Scientist: What is the target?

Colleague: A bacterial multi-ubiquitin domain-containing protein, possibly just one domain of it. The site spans a strand, a helix and nearby loops.

Scientist: The target sequence is: MASKNTDTIFVNTIEHEVPHEKISYATLIAMAFPGATGSNYIVKYYKGSSDKPTGTLPPSGEVMVKNDMDFRITGTGES

The starting binder is a nanobody, numbered sequentially along its chain: QVQLVESGGGLVQPGGSLRLSCAASGSDSSVIYRGWYRQAPGKQRELVAHIYRNGNAKYADSVKGRFTISRDNAKNTVYLQMNSLKPEDTAVYYCNELRNGYPRGSGGGGYAYQSWGQGTQVTVSS

Predicted starting complex, target first:
Amino acid sequence: MASKNTDTIFVNTIEHEVPHEKISYATLIAMAFPGATGSNYIVKYYKGSSDKPTGTLPPSGEVMVKNDMDFRITGTGES
Amino acid sequence: QVQLVESGGGLVQPGGSLRLSCAASGSDSSVIYRGWYRQAPGKQRELVAHIYRNGNAKYADSVKGRFTISRDNAKNTVYLQMNSLKPEDTAVYYCNELRNGYPRGSGGGGYAYQSWGQGTQVTVSS
Repeated sequence: MASKNTDTIFVNTIEHEVPHEKISYATLIAMAFPGATGSNYIVKYYKGSSDKPTGTLPPSGEVMVKNDMDFRITGTGES
Repeated sequence: QVQLVESGGGLVQPGGSLRLSCAASGSDSSVIYRGWYRQAPGKQRELVAHIYRNGNAKYADSVKGRFTISRDNAKNTVYLQMNSLKPEDTAVYYCNELRNGYPRGSGGGGYAYQSWGQGTQVTVSS
């Protein structure tokens, strides 16, 4: 059986169940916009750890998931 | 590389039922979700259902109460039971899988893999 530890997170208000592991920028943008790739998205998070409750995830970044973490992904508008 | 194979589509009368299957090959443990999307001609591909690693499911509002996603881990297969079918459900149904990976020992960030099947046609017509 895989790990029992999962967290509920929100990606652009949509609830997801994810393993209690690091999650990457690439995965988050794909969750927000199916098929999305690249580095032209801004990924912000809220309700993170007590040391860093909010932040911005760069394209090469990842962050440890925590229950109730709230991810907000927007495109930069460039084309 | 994970391959996804859908089956179970077909022609059915309104009010009828179909069960779609999606078998995955060569899978490893990084899966975030498996699910089903659908696309009617001239429309955007839309979410139908996700099933997560912990077994919880989420559905589009248009199918709640009529469709059920489930899985058989021994067969590495995800199912979509579709009841009370309507003409509006006519579409090509695509199985999909999203995976999160984090390569060990090399530094750098994680990665994502999104996989799609080739689709199975569902037609609901009186």

How should I read the outcomes?

Colleague: All structures and effects here are model predictions, untested by experiment. Each mutant is compared with the baseline, the best design so far.

Scientist: What does p.Leu98Tyr do in CDR3?

Colleague: It is predicted to impair binding greatly. Leu98 rests against Ala30 and Met31 of the target helix, whereas the mutant has no reliable placement. A large, polar-tipped ring probably fits that greasy patch poorly.

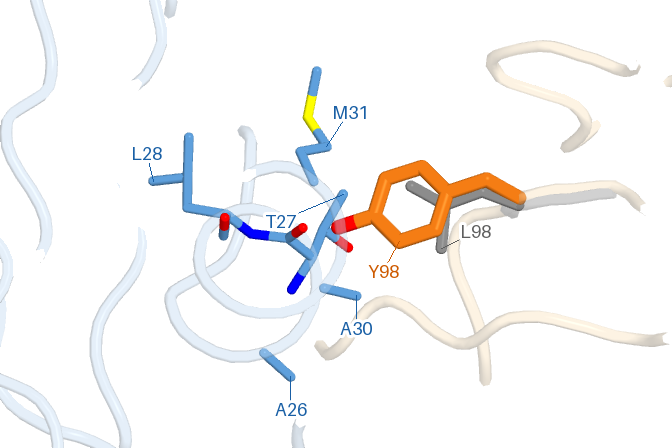
p.Leu98Tyr overlaid on the baseline pose near target Ala30 and Met31, with the old side chain gray, the new orange and target residues blue. These views use one predicted model apiece and draw its polar contacts as dashes; a bond that most other predictions lack is treated as absent in the text.

Scientist: And p.Tyr33Arg, in CDR1?

Colleague: Predicted affinity decreases sharply. Tyr33 only grazes target His16, Ala30 and Met31, yet arginine leaves the docking uncertain. A charge may be unwelcome beside this largely nonpolar surface.

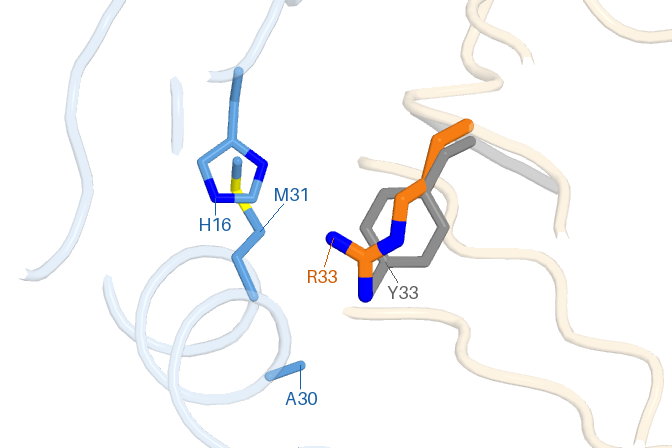
p.Tyr33Arg with target His16, Ala30 and Met31.

Scientist: What about p.Pro103Gly, p.Gly110Ser and p.Tyr111Ile together in CDR3?

Colleague: That mutant ranks better and becomes the baseline. Pro103 has no lasting contact, while Gly103, more flexible and with a free amide hydrogen, makes a backbone hydrogen bond to target Glu62. Ser110 brushes target Ala26, Ile111 loses the tyrosine's backbone bond to target Thr27, and binder Trp116 now meets target Pro34. No swap can be credited alone.

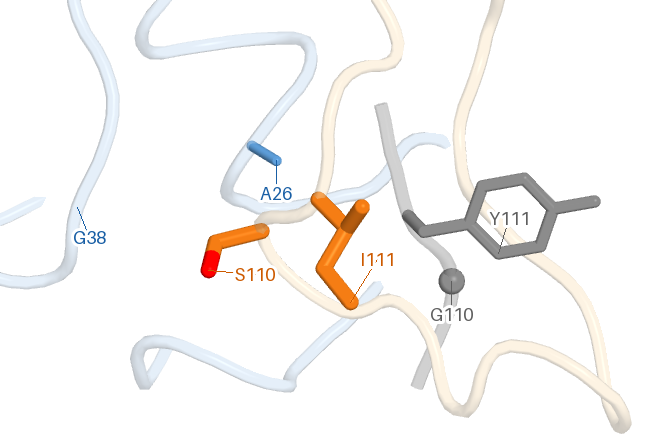
p.Gly110Ser and p.Tyr111Ile near target Ala26 and Gly38, with the old binder overlaid on the new pose.

Scientist: How does p.Val31Ile fare in CDR1?

Colleague: It is predicted to improve binding and is carried forward. Either residue only skims target Pro19, so the effect may be indirect. In CDR3, Asn100 trades a hydrogen bond to target Glu21 for one to Ser24, Tyr102 takes up Glu21, and Ser110 pairs backbones with target Pro59.

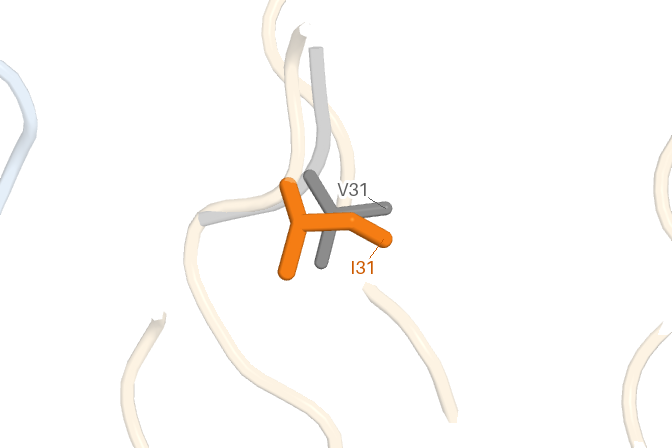
p.Val31Ile, with no target residue close enough to draw.

Scientist: Suppose we take p.Ser110Trp?

Colleague: A large predicted loss. In this baseline, Ser110 hydrogen-bonds to the target backbone at Tyr25, Ala26 and Pro59 and lies against Ser60. Tryptophan yields no dependable complex, probably because it lacks the hydroxyl and needs far more room.

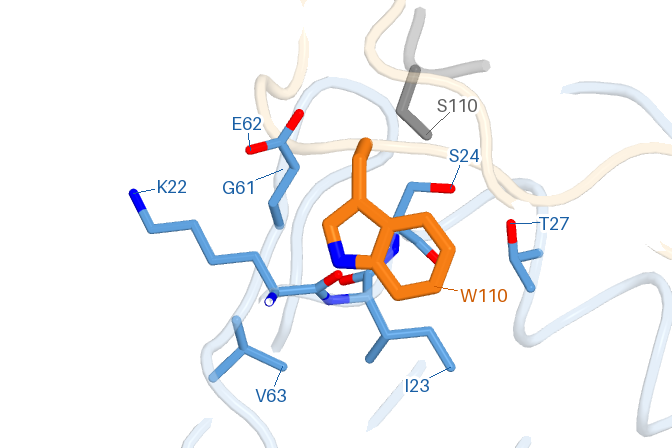
p.Ser110Trp overlaid on the baseline pose near target Ser24, Thr27 and Glu62.

Scientist: What happens with p.Ile32Phe in CDR1?

Colleague: It ranks far worse. Ile32 nestles against target Val18, Thr27 and Met31, but with phenylalanine the binder finds no convincing position. Both are hydrophobic, so the ring's size and shape are the likely problem.

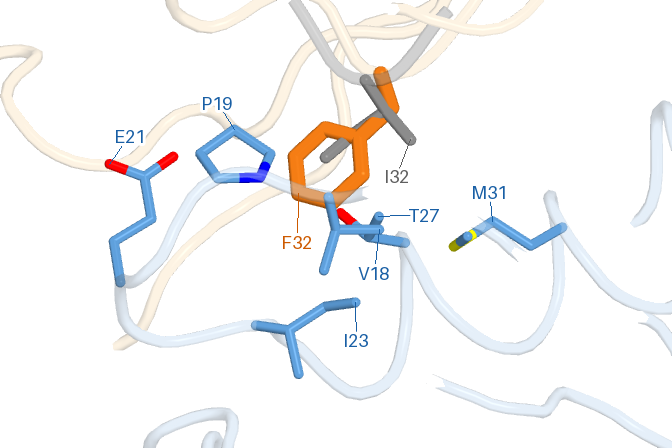
p.Ile32Phe with target Val18, Thr27 and Met31.

Scientist: And p.Arg104Met in CDR3?

Colleague: Predicted affinity decreases. Arg104 grazes target Ser60, while methionine makes no lasting contact. Binder Asn100 and Tyr102 lose hydrogen bonds to target Ser24 and Glu21, so arginine may help position the loop.

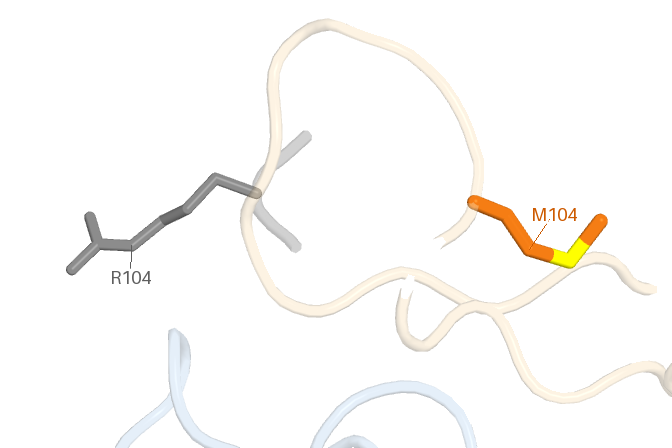
p.Arg104Met with the old binder overlaid on the new pose and no target residue close enough to draw.

Scientist: What does p.Asn100Ser do in that loop?

Colleague: It is predicted to impair binding severely. Asn100 hydrogen-bonds to the target's Lys22 and Ser24 backbone and to the Ser24 and Thr27 side chains, and touches Ile23. Serine merely rests on Thr27. Its short hydroxyl apparently cannot replace an amide that donates and accepts bonds simultaneously.

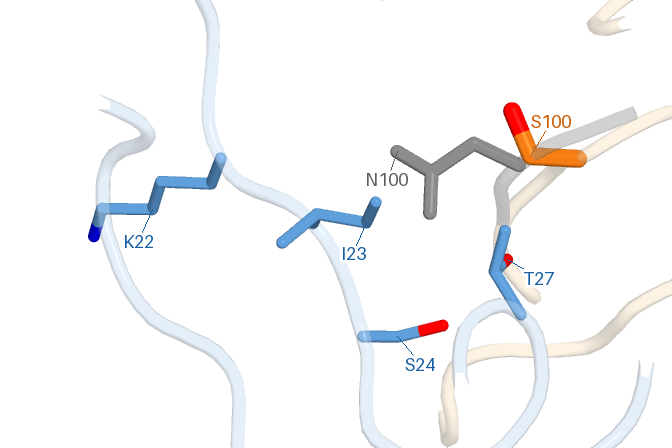
p.Asn100Ser with target Lys22, Ile23, Ser24 and Thr27.

Scientist: How about p.Ile31Trp?

Colleague: That ranks much worse. The faint contact with target Pro19 disappears, and the CDR3 hydrogen bonds that arrived with Ile31 revert. The bulky ring may disturb the binder's loops, though the contacts don't explain a loss this large.

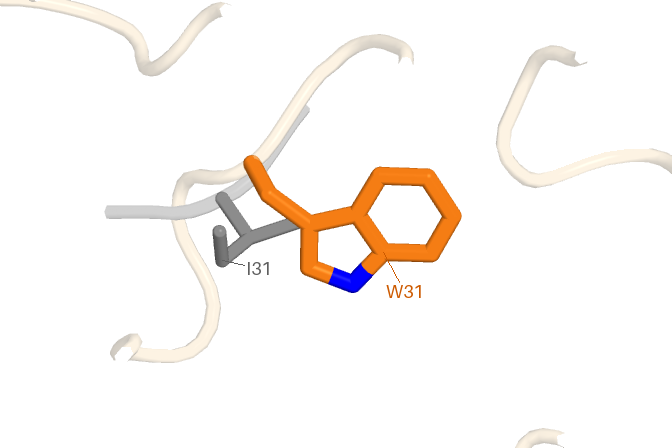
p.Ile31Trp, with no target residue close enough to draw.

Scientist: Take p.Asn54Arg in CDR2 with p.Gly101His and p.Ala112Ile in CDR3.

Colleague: Predicted affinity decreases steeply. Asn54 touches target Thr6 and hydrogen-bonds to Glu17, while Gly101 and Ala112 sit by the start of the target helix. The mutant cannot be placed with confidence. Every swap adds bulk, so crowding is plausible, but the culprit is unresolved.

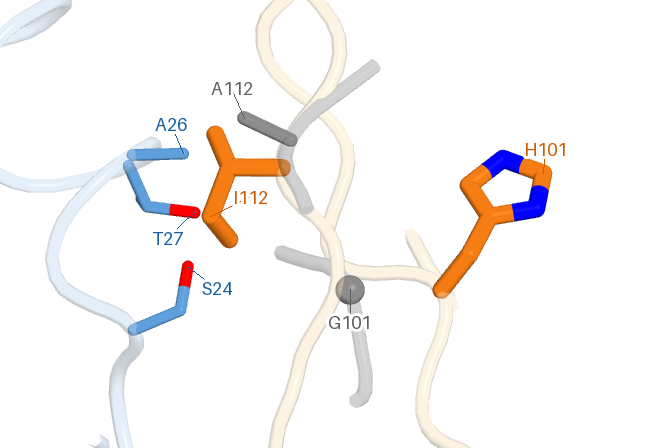
p.Ala112Ile and p.Gly101His overlaid on the baseline pose near target Ser24, Ala26 and Thr27.

Scientist: And p.Tyr33Ser, p.Asn56Leu and p.Ser110Arg, one in each CDR?

Colleague: Together they bring a large predicted loss. None of the new residues holds a contact. Tyr33 and Asn56 are peripheral, so losing Ser110's bonds to the target backbone is a likely contributor, although this mutant doesn't isolate it.

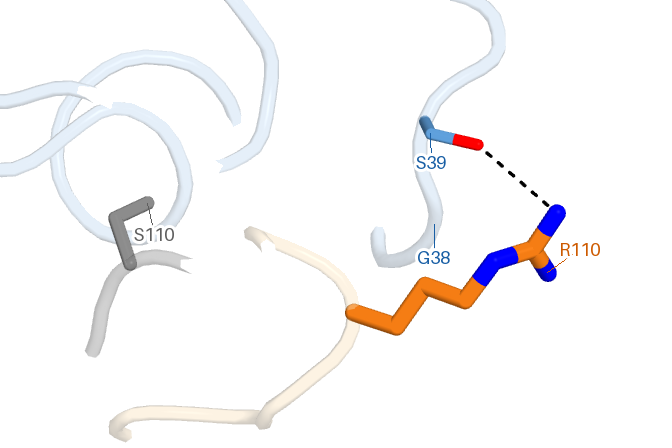
p.Ser110Arg near target Gly38 and Ser39, with the old binder overlaid on the new pose.

Scientist: Where does p.Ile31Tyr land?

Colleague: It ranks worse. Tyrosine skims target Pro19 just as isoleucine does, but binder Asn100 stops packing against target Thr27 and binder Tyr102 loses its bond to target Glu21. Again the effect seems indirect.

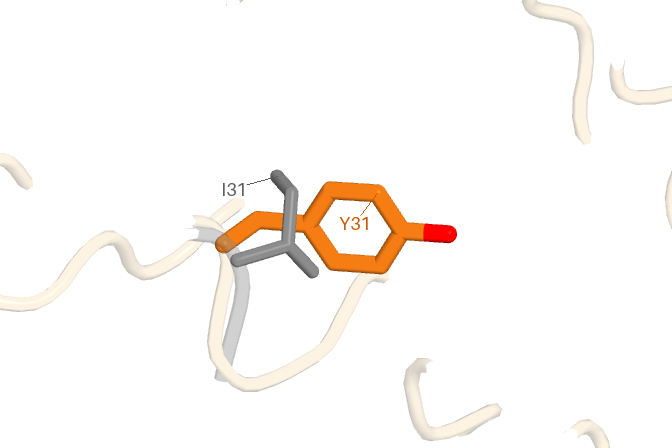
p.Ile31Tyr, with no target residue close enough to draw.

Scientist: What of p.Leu98Asn, p.Asn100Ser and p.Gly108Ala in CDR3?

Colleague: They are predicted to impair binding heavily, and no trustworthy arrangement emerges. Ser100 is already costly alone, and Asn98 puts a polar group where leucine covers target Thr27, Ala30 and Met31. Gly108 only brushes target Ser60, and that swap's share is unknown.

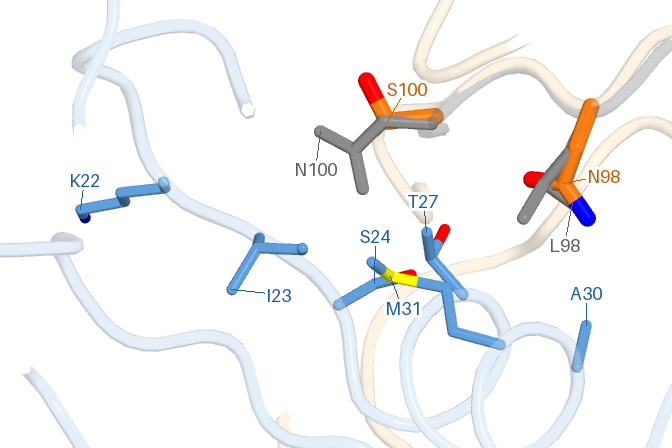
p.Asn100Ser and p.Leu98Asn overlaid on the baseline pose near target Ser24, Thr27 and Met31.

Scientist: And p.Arg99His, p.Tyr102His and p.Gly109Asp in the same loop?

Colleague: A predicted loss. His102 lies against target Lys22 but lacks tyrosine's hydrogen bond to Glu21, perhaps because it is shorter. Binder positions 99 and 109 stay marginal, while binder Gln114 lets go of target Ala30 and Gly35. The swaps' effects can't be separated.

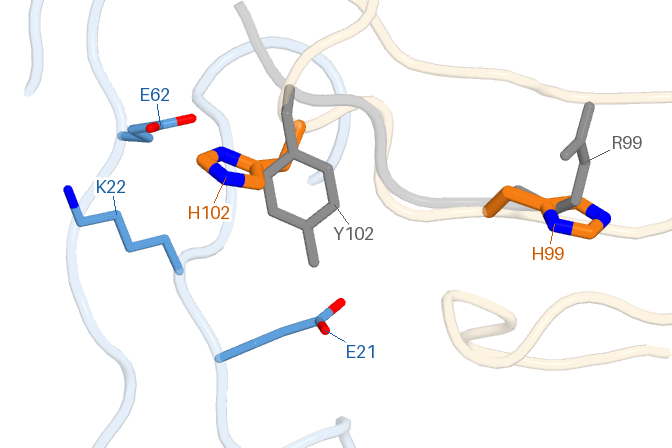
p.Tyr102His and p.Arg99His with target Glu21, Lys22 and Glu62.

Scientist: How does p.Ile31Leu compare?

Colleague: Predicted affinity decreases. Leucine grazes target Pro19 too, but binder Ile32 shifts from target Met31 toward Pro19, and binder Asn100 and Tyr102 lose their bonds to target Ser24 and Glu21. Since valine also trails isoleucine, both length and branching may matter.

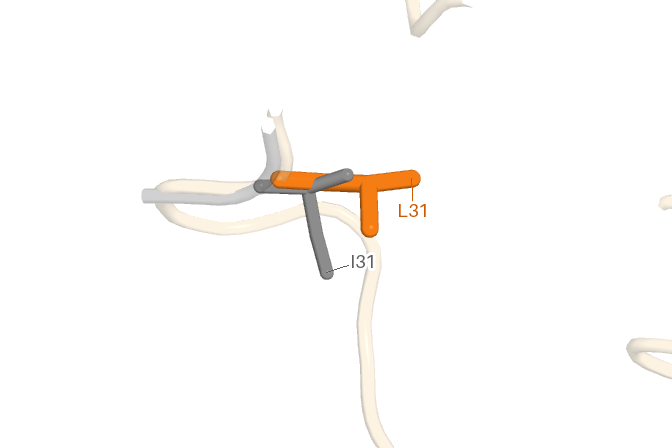
p.Ile31Leu, with no target residue close enough to draw.

Scientist: What about p.Tyr102Arg, p.Arg104Lys and p.Ser110Gly?

Colleague: The combination ranks worse. Arg102 replaces a hydrogen bond to target Glu21 with a salt bridge, but Gly110 gives up serine's bonds to the target backbone and Lys104 leaves target Ser60. The new charge pair apparently fails to offset the other changes.

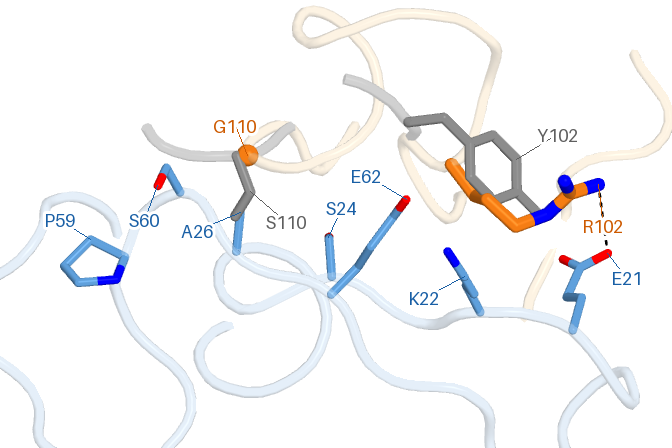
p.Ser110Gly and p.Tyr102Arg with target Glu21, Lys22, Ala26 and Pro59.

Scientist: And p.Lys58Arg in CDR2?

Colleague: A predicted gain, making this the baseline. Arginine keeps lysine's packing and salt bridge with target Glu15, and binder Asn54 adds a hydrogen bond to target Thr6. The broad guanidinium group may hold the carboxylate more favorably and settle CDR2 against the strand.

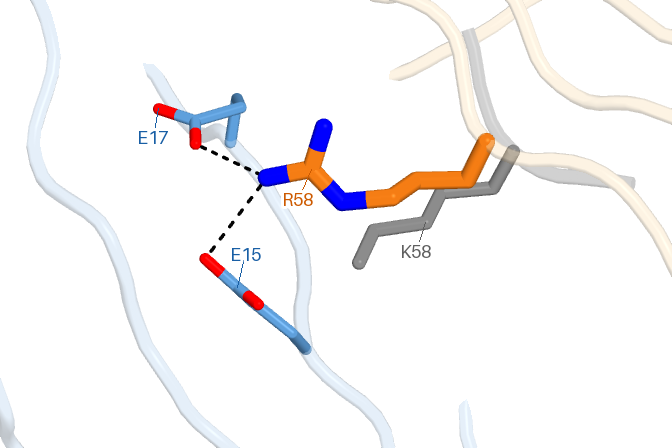
p.Lys58Arg with target Glu15 and Glu17.

Scientist: What does p.Gly109Val do in CDR3?

Colleague: Predicted affinity is essentially unchanged, so glycine stays. Valine turns a glancing contact with target Pro59 into packing, but binder Tyr102 leaves target Lys22 and binder Gln114 leaves target Ala30 and Gly35. These changes may cancel.

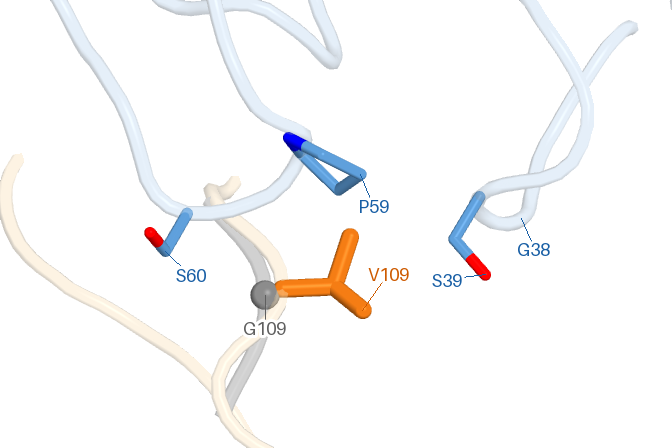
p.Gly109Val with target Pro59 and Ser60.

Scientist: And p.Tyr52Leu and p.Arg58Lys in CDR2, with p.Gly103Pro?

Colleague: That ranks far worse. Leu52 still touches target His16 but cannot make tyrosine's hydrogen bonds to His16 and the Glu15 backbone. Lys58 rests on target Ile14 without the Glu15 salt bridge, and Pro103 loses the bond to target Glu62. New bonds from binder Tyr33 and Tyr37 apparently don't compensate, and no single swap can be blamed.

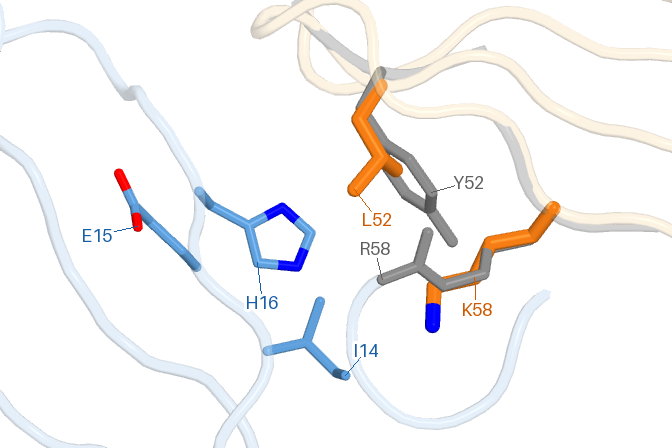
p.Tyr52Leu and p.Arg58Lys near target Ile14, Glu15 and His16, with the old binder overlaid on the new pose.

Scientist: Which design is best overall?

Colleague: The one carrying p.Val31Ile, p.Lys58Arg, p.Pro103Gly, p.Gly110Ser and p.Tyr111Ile. It ranks far better than the start, with moderate confidence in its predicted interface.

Its sequence is: QVQLVESGGGLVQPGGSLRLSCAASGSDSSIIYRGWYRQAPGKQRELVAHIYRNGNARYADSVKGRFTISRDNAKNTVYLQMNSLKPEDTAVYYCNELRNGYGRGSGGGSIAYQSWGQGTQVTVSS

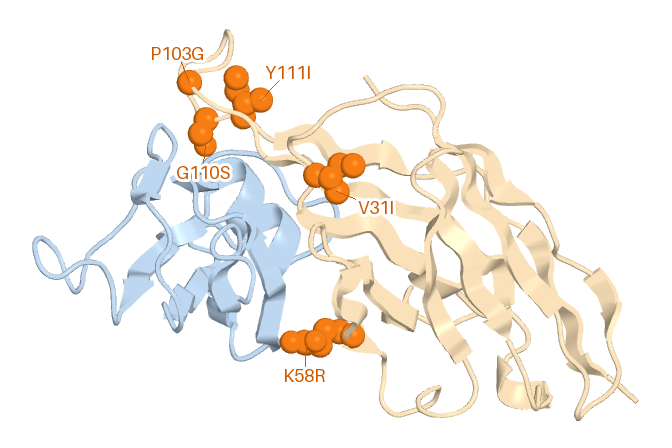
The final complex, target pale blue and binder pale orange, with side chains that differ from the start as orange spheres.

Scientist: So what does this target want from a binder?

Colleague: The predictions favor nonring hydrophobic side chains, binder Ile32 and Leu98, against the target helix around Met31. Near that helix's start, they favor compact hydrogen-bonding residues: the amide of binder Asn100 and the hydroxyl of binder Ser110. Along the target strand, binder Arg58 pairs with Glu15 and binder Tyr52 bonds to His16, while binder Gly103 reaches target Glu62, though the Tyr52 and Gly103 evidence comes from combined swaps. Binder Ile31 and Arg104 are favored too, probably for supporting the loops.

Within the binder, the predictions argue against aromatic rings at 31, 32, 98 and 110, arginine at 33, and shortening Asn100. They also suggest that an added contact is worth little if established ones are lost with it.